Designing an antibody Fv against a YjcQ family protein

A leucine in a surface loop, flanked by a serine and a second leucine, was the landmark of this site on the YjcQ family protein from Lentibacillus. Neighbouring loops and helices supplied the rest of the surface. All structures and binding outcomes here were computed, and none was measured in an experiment.

The target sequence: MGFSRRKLRYSIIKEFDKGERPTHETFGVNQEDYVKFLRELQDDGYITGITFTKTSLLGRPRPTPLGEKYVDENSPLARSYRTAKELRDWIRL

The starting Fv: VH: EVQLVESGGGLVKPGGSLRLSCAASGFTLSSYNMNWVRQAPGKGLEWVGRIAAKLFGSPTDYAAPVKGRFTISRDDSKNTLYLQMNSLKSEDTAVYYCTTDPLDGLPFNHFDYWGQGTLVTVSS VL: QSVLTQPPSVSGAPGQRVTISCTGSSSNFRDENGVYWYQQLPGTAPKLIIYGNSNRPSGVPDRFSASKSGPSASLAITGLQAEDEADYYCQSYDESLDFAPVFGTGTKVTVL

Here is the predicted structure of the unmutated complex.
């Protein structure tokens, strides 16, 4: 099952900006892909606050200024959603 | 509804072996880090060991007093966690709990569930 | 053998405030790991009442609060009630032990 990387990035950063702690199930992606994508987001400077260990992801993630800018610049493309199903449908290819 | 149910406890002589089971329902066991925690009668809580979620490759770690004698494993098809205890000693006498990891971090949120425990008594 | 130190017991009358200290080392009390508190009622499994230093799970009364400063953490119970009589354990993760869980020695709270 494919997903839009751009929409997933937006959704993850937005949830962290709200103070939420979404899981891979929130976005309908497998856990390995979710964790890999989180690492990419942090390495690329969109989020911060995660320490990756061999058995855990520690800390409380939050957007960086770059992440905040990305969400602001992409907000006209986003749709309001109230359910996990609506979110998953939106991010799928 | 999330549930953890331990079984397999009982009386065993020093040097003996015992296998504990922890049947999980309401969540996929392999998606979470899982712990065994024990409590000797009238004593405090003591961490025994951990198996990490499948995404981390399911590495196991053990407390020093049990390392080399205890083995944690998981059967994903049965959604069941195991603790194999070998070379048992009197100081292993305790109620054994299987627990989730309450760590406030990703990809997990503070997920706190404990079974009701199973008693292991190691006595001559 | 890593452990977190707690007083063996504390007591208070109904309505009073009691506090329970929890002392560890710098490797136990990293900010990323947090400190966790459990309540264990007699004959039952422990129940999480504080996670990540100071957060309460849903359903835990706000008369339970906690804080952490350096190698020390504290749980406070205000408006002490008879049902608060239990054993309380702090828990952390020890970086020097590959983030293994470490429990406190436990504190019995008695309501007078």
């Amino acid at each position: 099952m494919g997903f839009s990387r751009r929409k997933l990035r937006y959704s993850i950063i937005k949830e962290f900006d709200k103070g939420e702690r979404p899981t891979h199930e929130t976005f309908g992606v497998n856990q390995e892909d979710y964790v890999k994508f989180l690492r990419e987001l942090q390495d690329d400077g969109y989020i911060t606050g995660i320490t990756f260990t061999k058995t855990s992801l520690l800390g409380r993630p939050r957007p960086t200024p770059l992440g905040e800018k990305y969400v602001d610049e992409n907000s006209p493309l986003a749709r309001s959603y109230r359910t996990a199903k609506e979110l998953r449908d939106w991010i799928r290819l | 509804e999330v549930q953890l149910v331990e079984s397999g406890g009982g009386l065993v002589k020093p040097g003996g072996s015992l296998r504990l089971s922890c049947a999980a329902s309401g969540f996929t066991l392999s998606s979470y880090n899982m712990n065994w925690v024990r409590q000797a009668p009238g004593k405090g809580l003591e961490w025994v060991g951990r198996i990490a979620a499948k995404l981390f490759g399911s590495p196991t770690d053990y407390a020093a007093p049990v390392k080399g004698r205890f083995t944690i494993s998981r059967d994903d098809s049965k959604n069941t966690l195991y603790l194999q205890m070998n070379s048992l000693k009197s100081e292993d006498t305790a109620v054994y709990y299987c627990t989730t990891d309450p760590l406030d971090g990703l990809p997990f949120n503070h997920f706190d569930y404990w079974g009701q425990g199973t008693l292991v008594t190691v006595s001559s | 053998q890593s452990v977190l130190t707690q007083p063996p017991s504390v007591s208070g009358a109904p309505g009073q405030r009691v506090t329970i200290s929890c002392t560890g080392s710098s490797s136990n009390f990293r900010d990323e790991n947090g400190v966790y508190w459990y309540q264990q009622l007699p004959g039952t499994a422990p129940k999480l009442i504080i996670y990540g230093n100071s957060n309460r799970p849903s359903g835990v009364p706000d008369r339970f609060s906690a804080s952490k400063s350096g190698p020390s953490a504290s749980l406070a119970i205000t408006g002490l009630q008879a049902e608060d009589e239990a054993d309380y354990y702090c828990q952390s993760y020890d970086e020097s032990l590959d983030f293994a869980p470490v429990f406190g020695t436990g504190t019995k709270v008695t309501v007078l």

Antibody residues carry H: or L: for the heavy or light chain and are numbered sequentially along each; target residues have no prefix. In the starting model, that landmark, Leu57, made a backbone hydrogen bond with H:Leu106, which also lay against Phe16 and Pro61. H:Phe56 in CDR-H2 covered the loop from Lys54 to Leu57, while H:Leu103, L:Glu32 and L:Phe99 gathered around Leu58. H:Leu55 and H:Pro107 rested on the helix bearing Gln31 and Val35, and H:Asp104 formed salt bridges with Arg21 and Arg60.

The first design, H:N33H/H:L55I/H:F108W, ranked worse than the start. H:His33 and H:Ile55 kept their predecessors' contacts. In CDR-H3, where H:Phe108 had only grazed Gln31, the tryptophan reached a largely hydrophobic patch including Phe16, Leu38, Ile50 and Pro61, and bonded to the Leu57 backbone. However, H:Leu106 lost Phe16, Pro61 and its own bond to Leu57, so the indole may simply have displaced a neighbour.

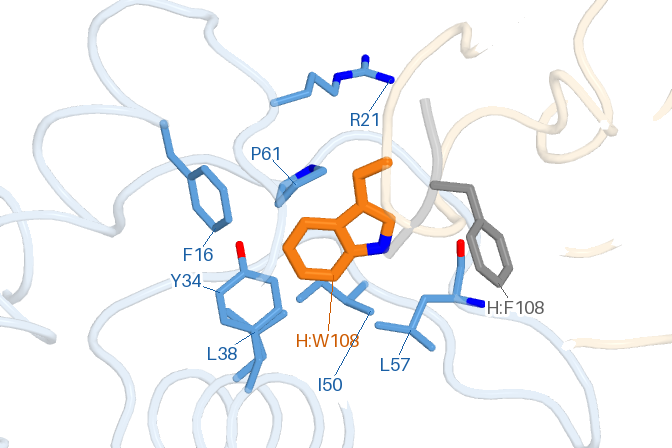
H:F108W, with the old side chain gray, the new one orange and target residues blue, including Phe16, Leu38, Ile50, Leu57 and Pro61. Each close-up shows one of several predicted models, with close polar atoms joined by dashes; the text counts only contacts that most of the models share.

H:F56Y/H:D104E/H:N109Y was disfavored by the calculation. H:Tyr56 covered the same loop as the phenylalanine. The longer H:Glu104 kept its charge but lost the salt bridges, and H:Tyr109 leaned on Arg21 where the asparagine had bonded to its backbone. Those polar losses were a plausible cause.

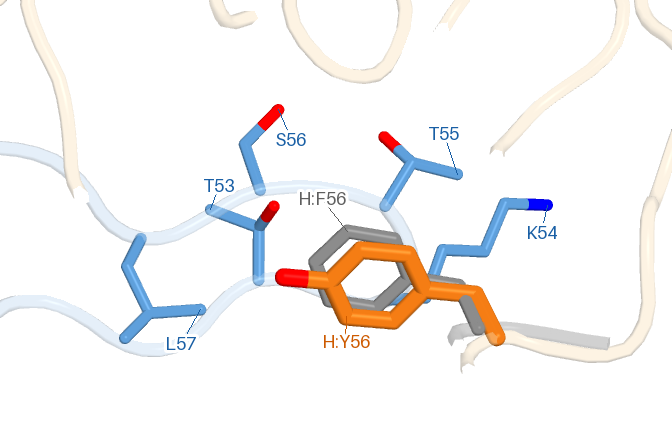
H:F56Y beside the target loop from Thr53 to Leu57.

With H:F56E/H:P107K, the Fv was predicted to bind far more weakly, and it could not be placed reliably on the target. Both mutations put charges where nonpolar rings had packed, one on the loop and one on the helix, so either could have been responsible.

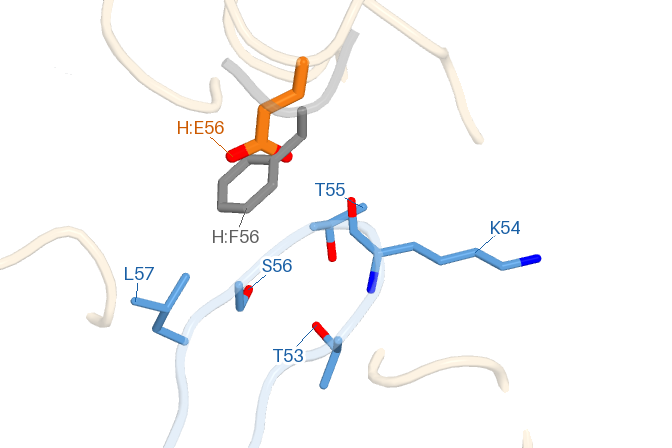
H:F56E laid onto the earlier pose, with target residues Thr53 to Leu57.

H:F56K alone ranked far worse than the start, and again no dependable pose emerged. A flexible, charged lysine presumably could not replace the flat ring lying along Lys54, Thr55, Ser56 and Leu57.

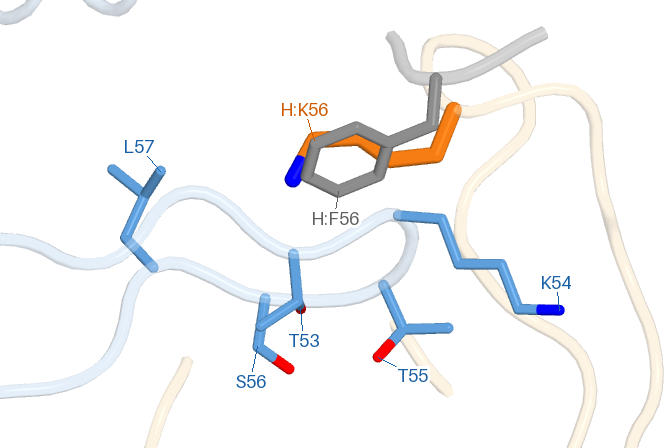
H:F56K with Thr53, Lys54, Thr55, Ser56 and Leu57 of the target.

H:S31Y/H:P107N/L:E32D was favored and became the best design so far. The pose shifted. H:Tyr31 in CDR-H1 kept the backbone bond to Gln31 and added packing against it and His24. H:Asn107 met Thr23 in place of Gln31 and Val35, and L:Asp32 bonded to Thr51 instead of touching Leu58. The unchanged H:Phe108 settled on Leu38 and Ile50, its backbone bonding to Arg21. Burying that ring may have outweighed the loss of the H:Asp104 salt bridges and of the contact between H:Leu106 and Phe16, though no single mutation could be credited.

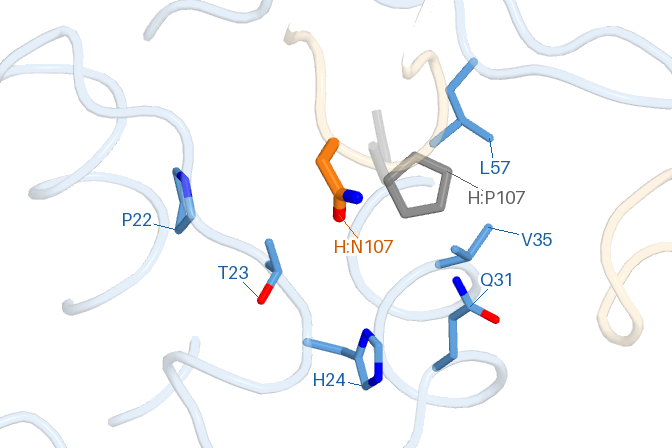
H:P107N among target residues including Thr23, His24, Gln31 and Val35.

On that new background, H:F56Y/H:L103F/L:F99A ranked worse. H:Tyr56 again preserved the loop contacts, and H:Phe103 reached Leu57 as well as Leu58. In CDR-L3, L:Ala99 still touched Leu58 but no longer Thr53. With gains and losses mixed, the contacts gave no clear explanation.

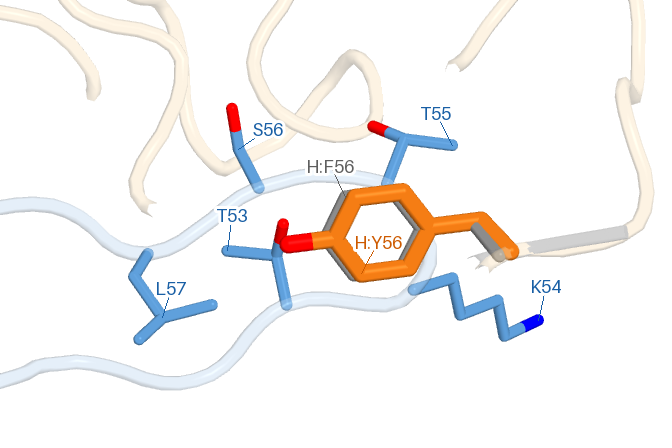
H:F56Y against the target stretch from Thr53 to Leu57.

H:L106V was predicted to bind more tightly and was carried forward. By now this CDR-H3 leucine only brushed Gln31 and Leu57, and the valine did the same, while L:Asp98 lost its packing against Lys54. The contacts did not account for the gain; perhaps a smaller, branched residue suited the conformation of CDR-H3.

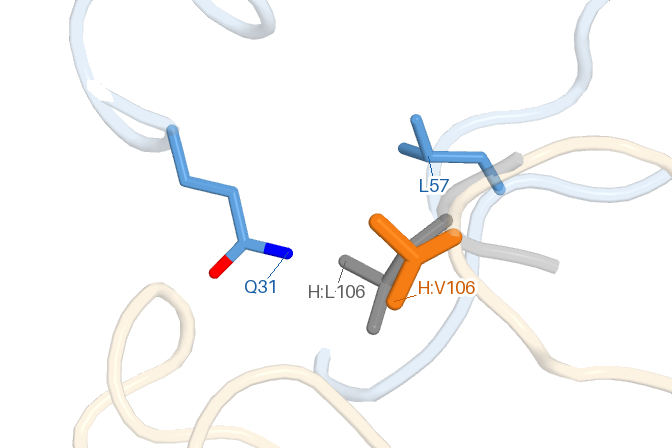
H:L106V near Gln31 and Leu57 of the target.

H:L55F/L:D32N/L:F99Y was strongly disfavored. H:Phe55 added Glu32 to its helix contacts, and L:Tyr99 retained Thr53 and Leu58. L:Asn32 stayed against Gly59 but lacked the aspartate's hydrogen bonds to Thr51 and the Gly59 backbone, and H:Leu103 came off Leu58. Those losses, or extra bulk against the helix, could have explained the drop.

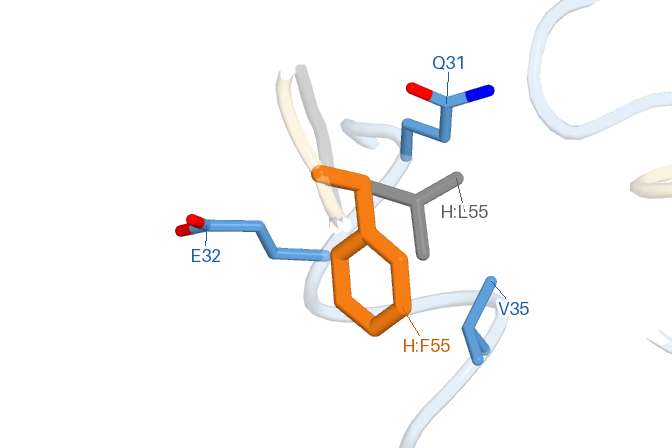
H:L55F at target residues Gln31, Glu32 and Val35.

The single mutation H:F56P ranked far worse. The Fv adopted a different pose, with the proline against His24 and Gln31, away from the loop that phenylalanine had covered. Proline offers no aromatic face and restricts the backbone, and either property might have undone the original fit.

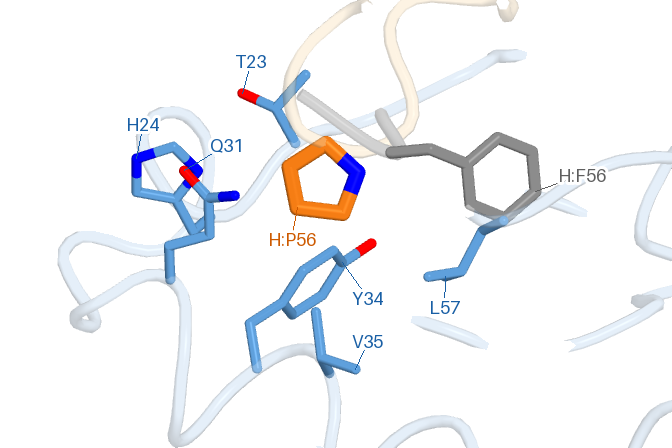
H:F56P, with the old binder laid onto the new pose, near target residues including His24 and Gln31.

For H:Y31I/H:L55F/L:D98E, predicted binding was much weaker. H:Ile31 made no lasting contact, giving up the tyrosine's packing on His24 and Gln31 and its backbone bond. H:Phe55 again reached Glu32, and L:Glu98 lay against Lys54, which the aspartate had only skimmed. Both designs containing H:Phe55 thus fared badly, although each had other possible liabilities.

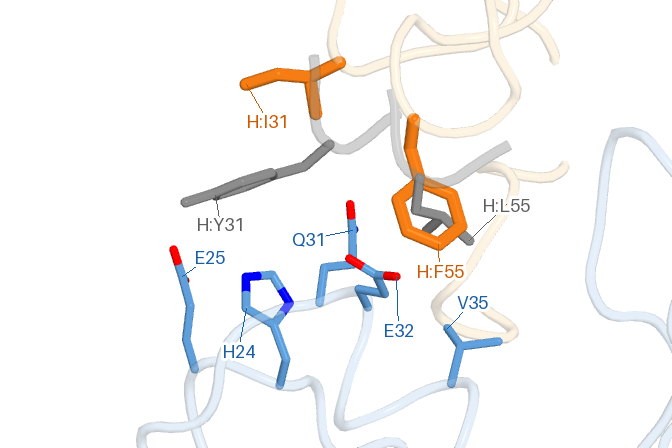
H:L55F and H:Y31I with target residues His24, Glu25, Gln31, Glu32 and Val35.

H:N109S/L:F99Y ranked below the best design so far. The short H:Ser109 hardly reached Arg21, against which the asparagine had packed, whereas L:Tyr99 kept the contacts of phenylalanine. The visible loss was therefore at Arg21, though a cost from the added tyrosine hydroxyl could not be excluded.

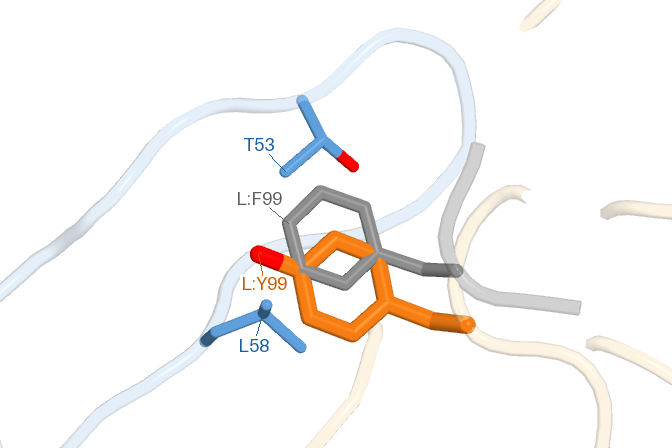
L:F99Y beside Thr53 and Leu58 of the target.

H:R50A/H:F56D was heavily disfavored, and the calculation found no convincing placement. H:Arg50 had made only a glancing contact with Thr55. Given the result with lysine alone, exchanging H:Phe56 for a charged residue seemed the likelier cause.

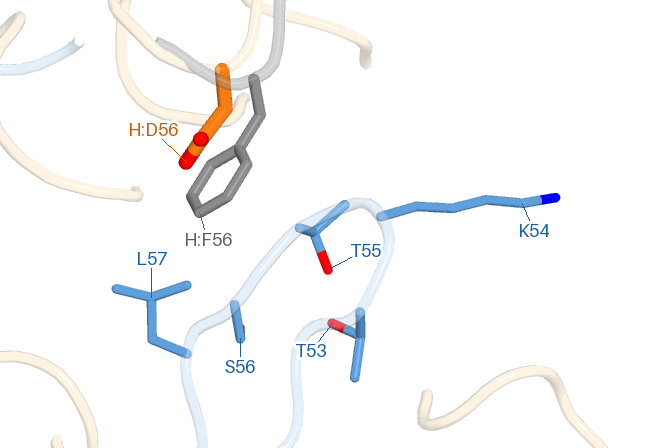
H:F56D laid onto the earlier pose, alongside target residues Thr53 to Leu57.

H:M34V/H:F108Y was predicted to bind more weakly. Neither residue at H:34 held a target contact. H:Phe108 had sat among Leu38, Ile50, Leu57 and Pro61, but the tyrosine made no steady contact, perhaps because its hydroxyl was costly to bury there. The backbone bond from H:Gly105 to Leu57 and the packing of H:Asn109 on Arg21 also disappeared.

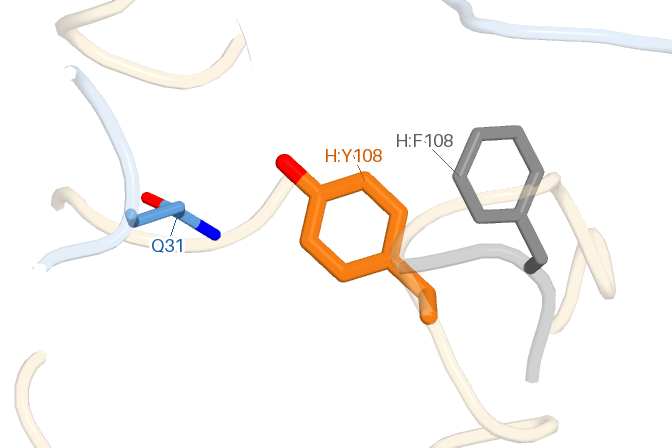
H:F108Y, with the old binder laid onto the new pose, near target Gln31.

Next came H:N109G/L:R30K, which ranked worse. Glycine removed the side chain that had rested on Arg21, leaving only faint contact with Leu57 and Leu58, and may have loosened CDR-H3. L:Lys30 lost the arginine's marginal contact with Thr51. As with serine, less packing on Arg21 accompanied a poorer result.

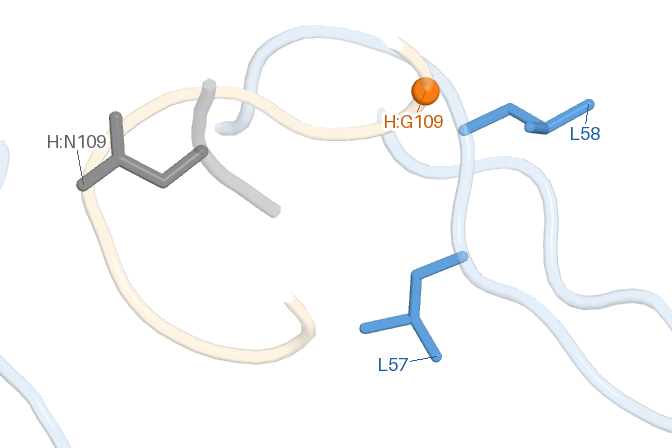
H:N109G, with the old binder laid onto the new pose, near target Leu57 and Leu58.

H:L55V/L:F99P ranked better and became the best design so far. Though smaller than leucine, H:Val55 touched Glu32 as well as Gln31 and Val35. L:Pro99 kept Leu58 and gave up Thr53, while its neighbour L:Asp98 gained hydrogen bonds to Thr53 and the Lys54 backbone and packed against Lys54. Proline may have held CDR-L3 in a shape that presented the aspartate well, but the two mutations were not tested separately.

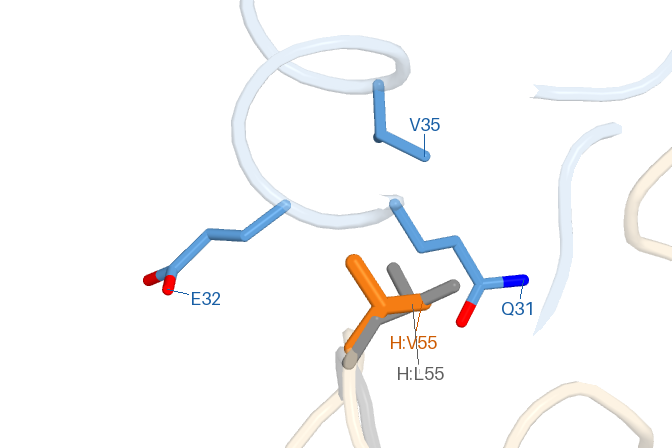
H:L55V facing Gln31, Glu32 and Val35 of the target.

Built on that design, H:Y31D/H:G105V was disfavored. H:Asp31 kept His24 and Gln31 and even hydrogen-bonded to the histidine, but it put a negative charge near Glu25, where the tyrosine had packed. H:Val105 retained the backbone bond to Leu57 and added Ser56, while H:Phe108 lost Leu38. Charge repulsion and a less well seated ring were both plausible costs.

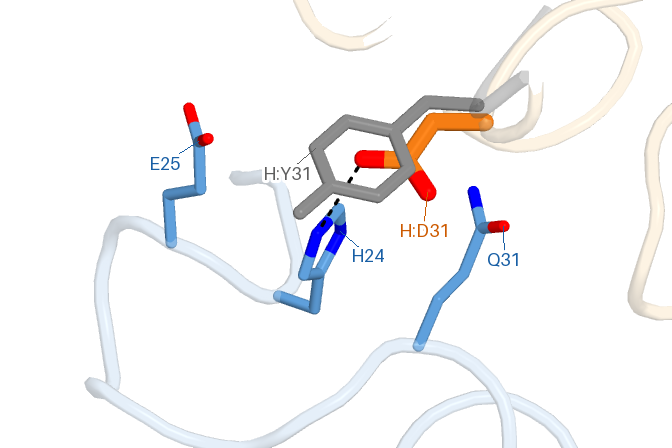
H:Y31D with target residues His24, Glu25 and Gln31.

H:V55H was predicted to bind far more weakly. Histidine kept Gln31 and Val35 but lost Glu32, and H:Tyr31 came away from Glu25; new contacts from H:Arg50 and L:Asp32 did not compensate. Since phenylalanine had reached Glu32 in poorly ranked designs, that contact was probably not decisive. More likely, the helix suited a compact aliphatic side chain better than a ring.

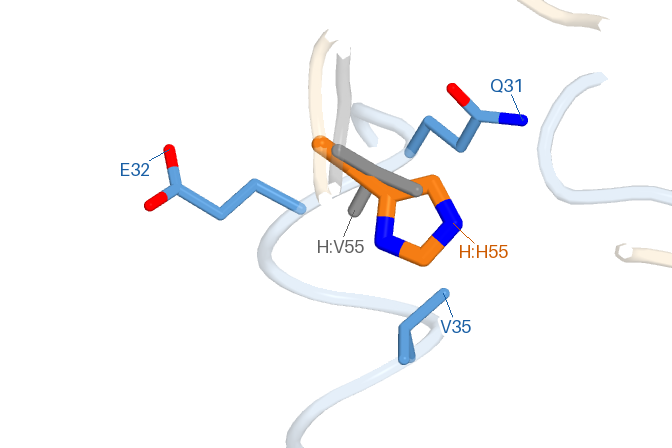
H:V55H against the target helix at Gln31, Glu32 and Val35.

The best design overall carried H:S31Y/H:L55V/H:L106V/H:P107N/L:E32D/L:F99P. It ranked far better than the start, and its interface was predicted with confidence.

Its sequence: VH: EVQLVESGGGLVKPGGSLRLSCAASGFTLSYYNMNWVRQAPGKGLEWVGRIAAKVFGSPTDYAAPVKGRFTISRDDSKNTLYLQMNSLKSEDTAVYYCTTDPLDGVNFNHFDYWGQGTLVTVSS VL: QSVLTQPPSVSGAPGQRVTISCTGSSSNFRDDNGVYWYQQLPGTAPKLIIYGNSNRPSGVPDRFSASKSGPSASLAITGLQAEDEADYYCQSYDESLDPAPVFGTGTKVTVL

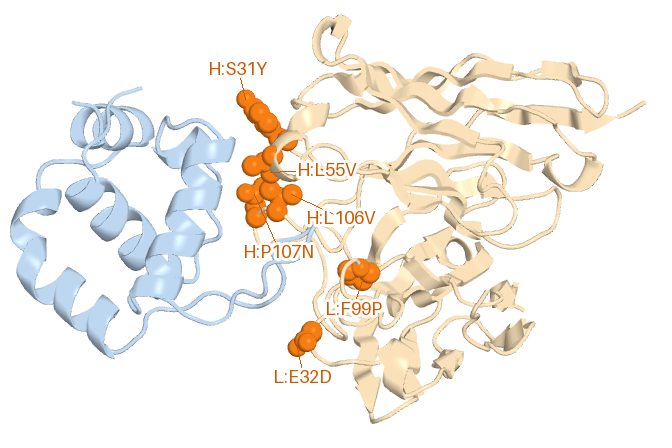
The final complex, with the target pale blue, the binder pale orange and side chains that differ from the start as orange spheres.

The predictions favored a binder built around two phenylalanines: H:Phe56 along the loop from Lys54 to Leu57, and H:Phe108 in the hydrophobic patch of Leu38, Ile50, Leu57, Leu58 and Pro61. Against the helices, they favored tyrosine at H:31, spanning His24, Glu25 and Gln31, and a small aliphatic residue at H:55. The preferred design also bonded to the target loop through H:Asn33, the H:Gly105 backbone and L:Asp98, covered Leu58 with H:Leu103 and L:Pro99, and set H:Asn107 and H:Asn109 against Thr23 and Arg21. Valine was preferred to leucine at H:106, the only gain traced to one mutation.

The clearest things to avoid, by these calculations, were charge or proline at H:56 and histidine at H:55. Evidence from combined mutations also argued, less firmly, against phenylalanine at H:55, isoleucine or aspartate at H:31, larger or more polar rings at H:108, and replacing H:Asn109. The starting salt bridges, by contrast, could be given up in a design that ranked better without them.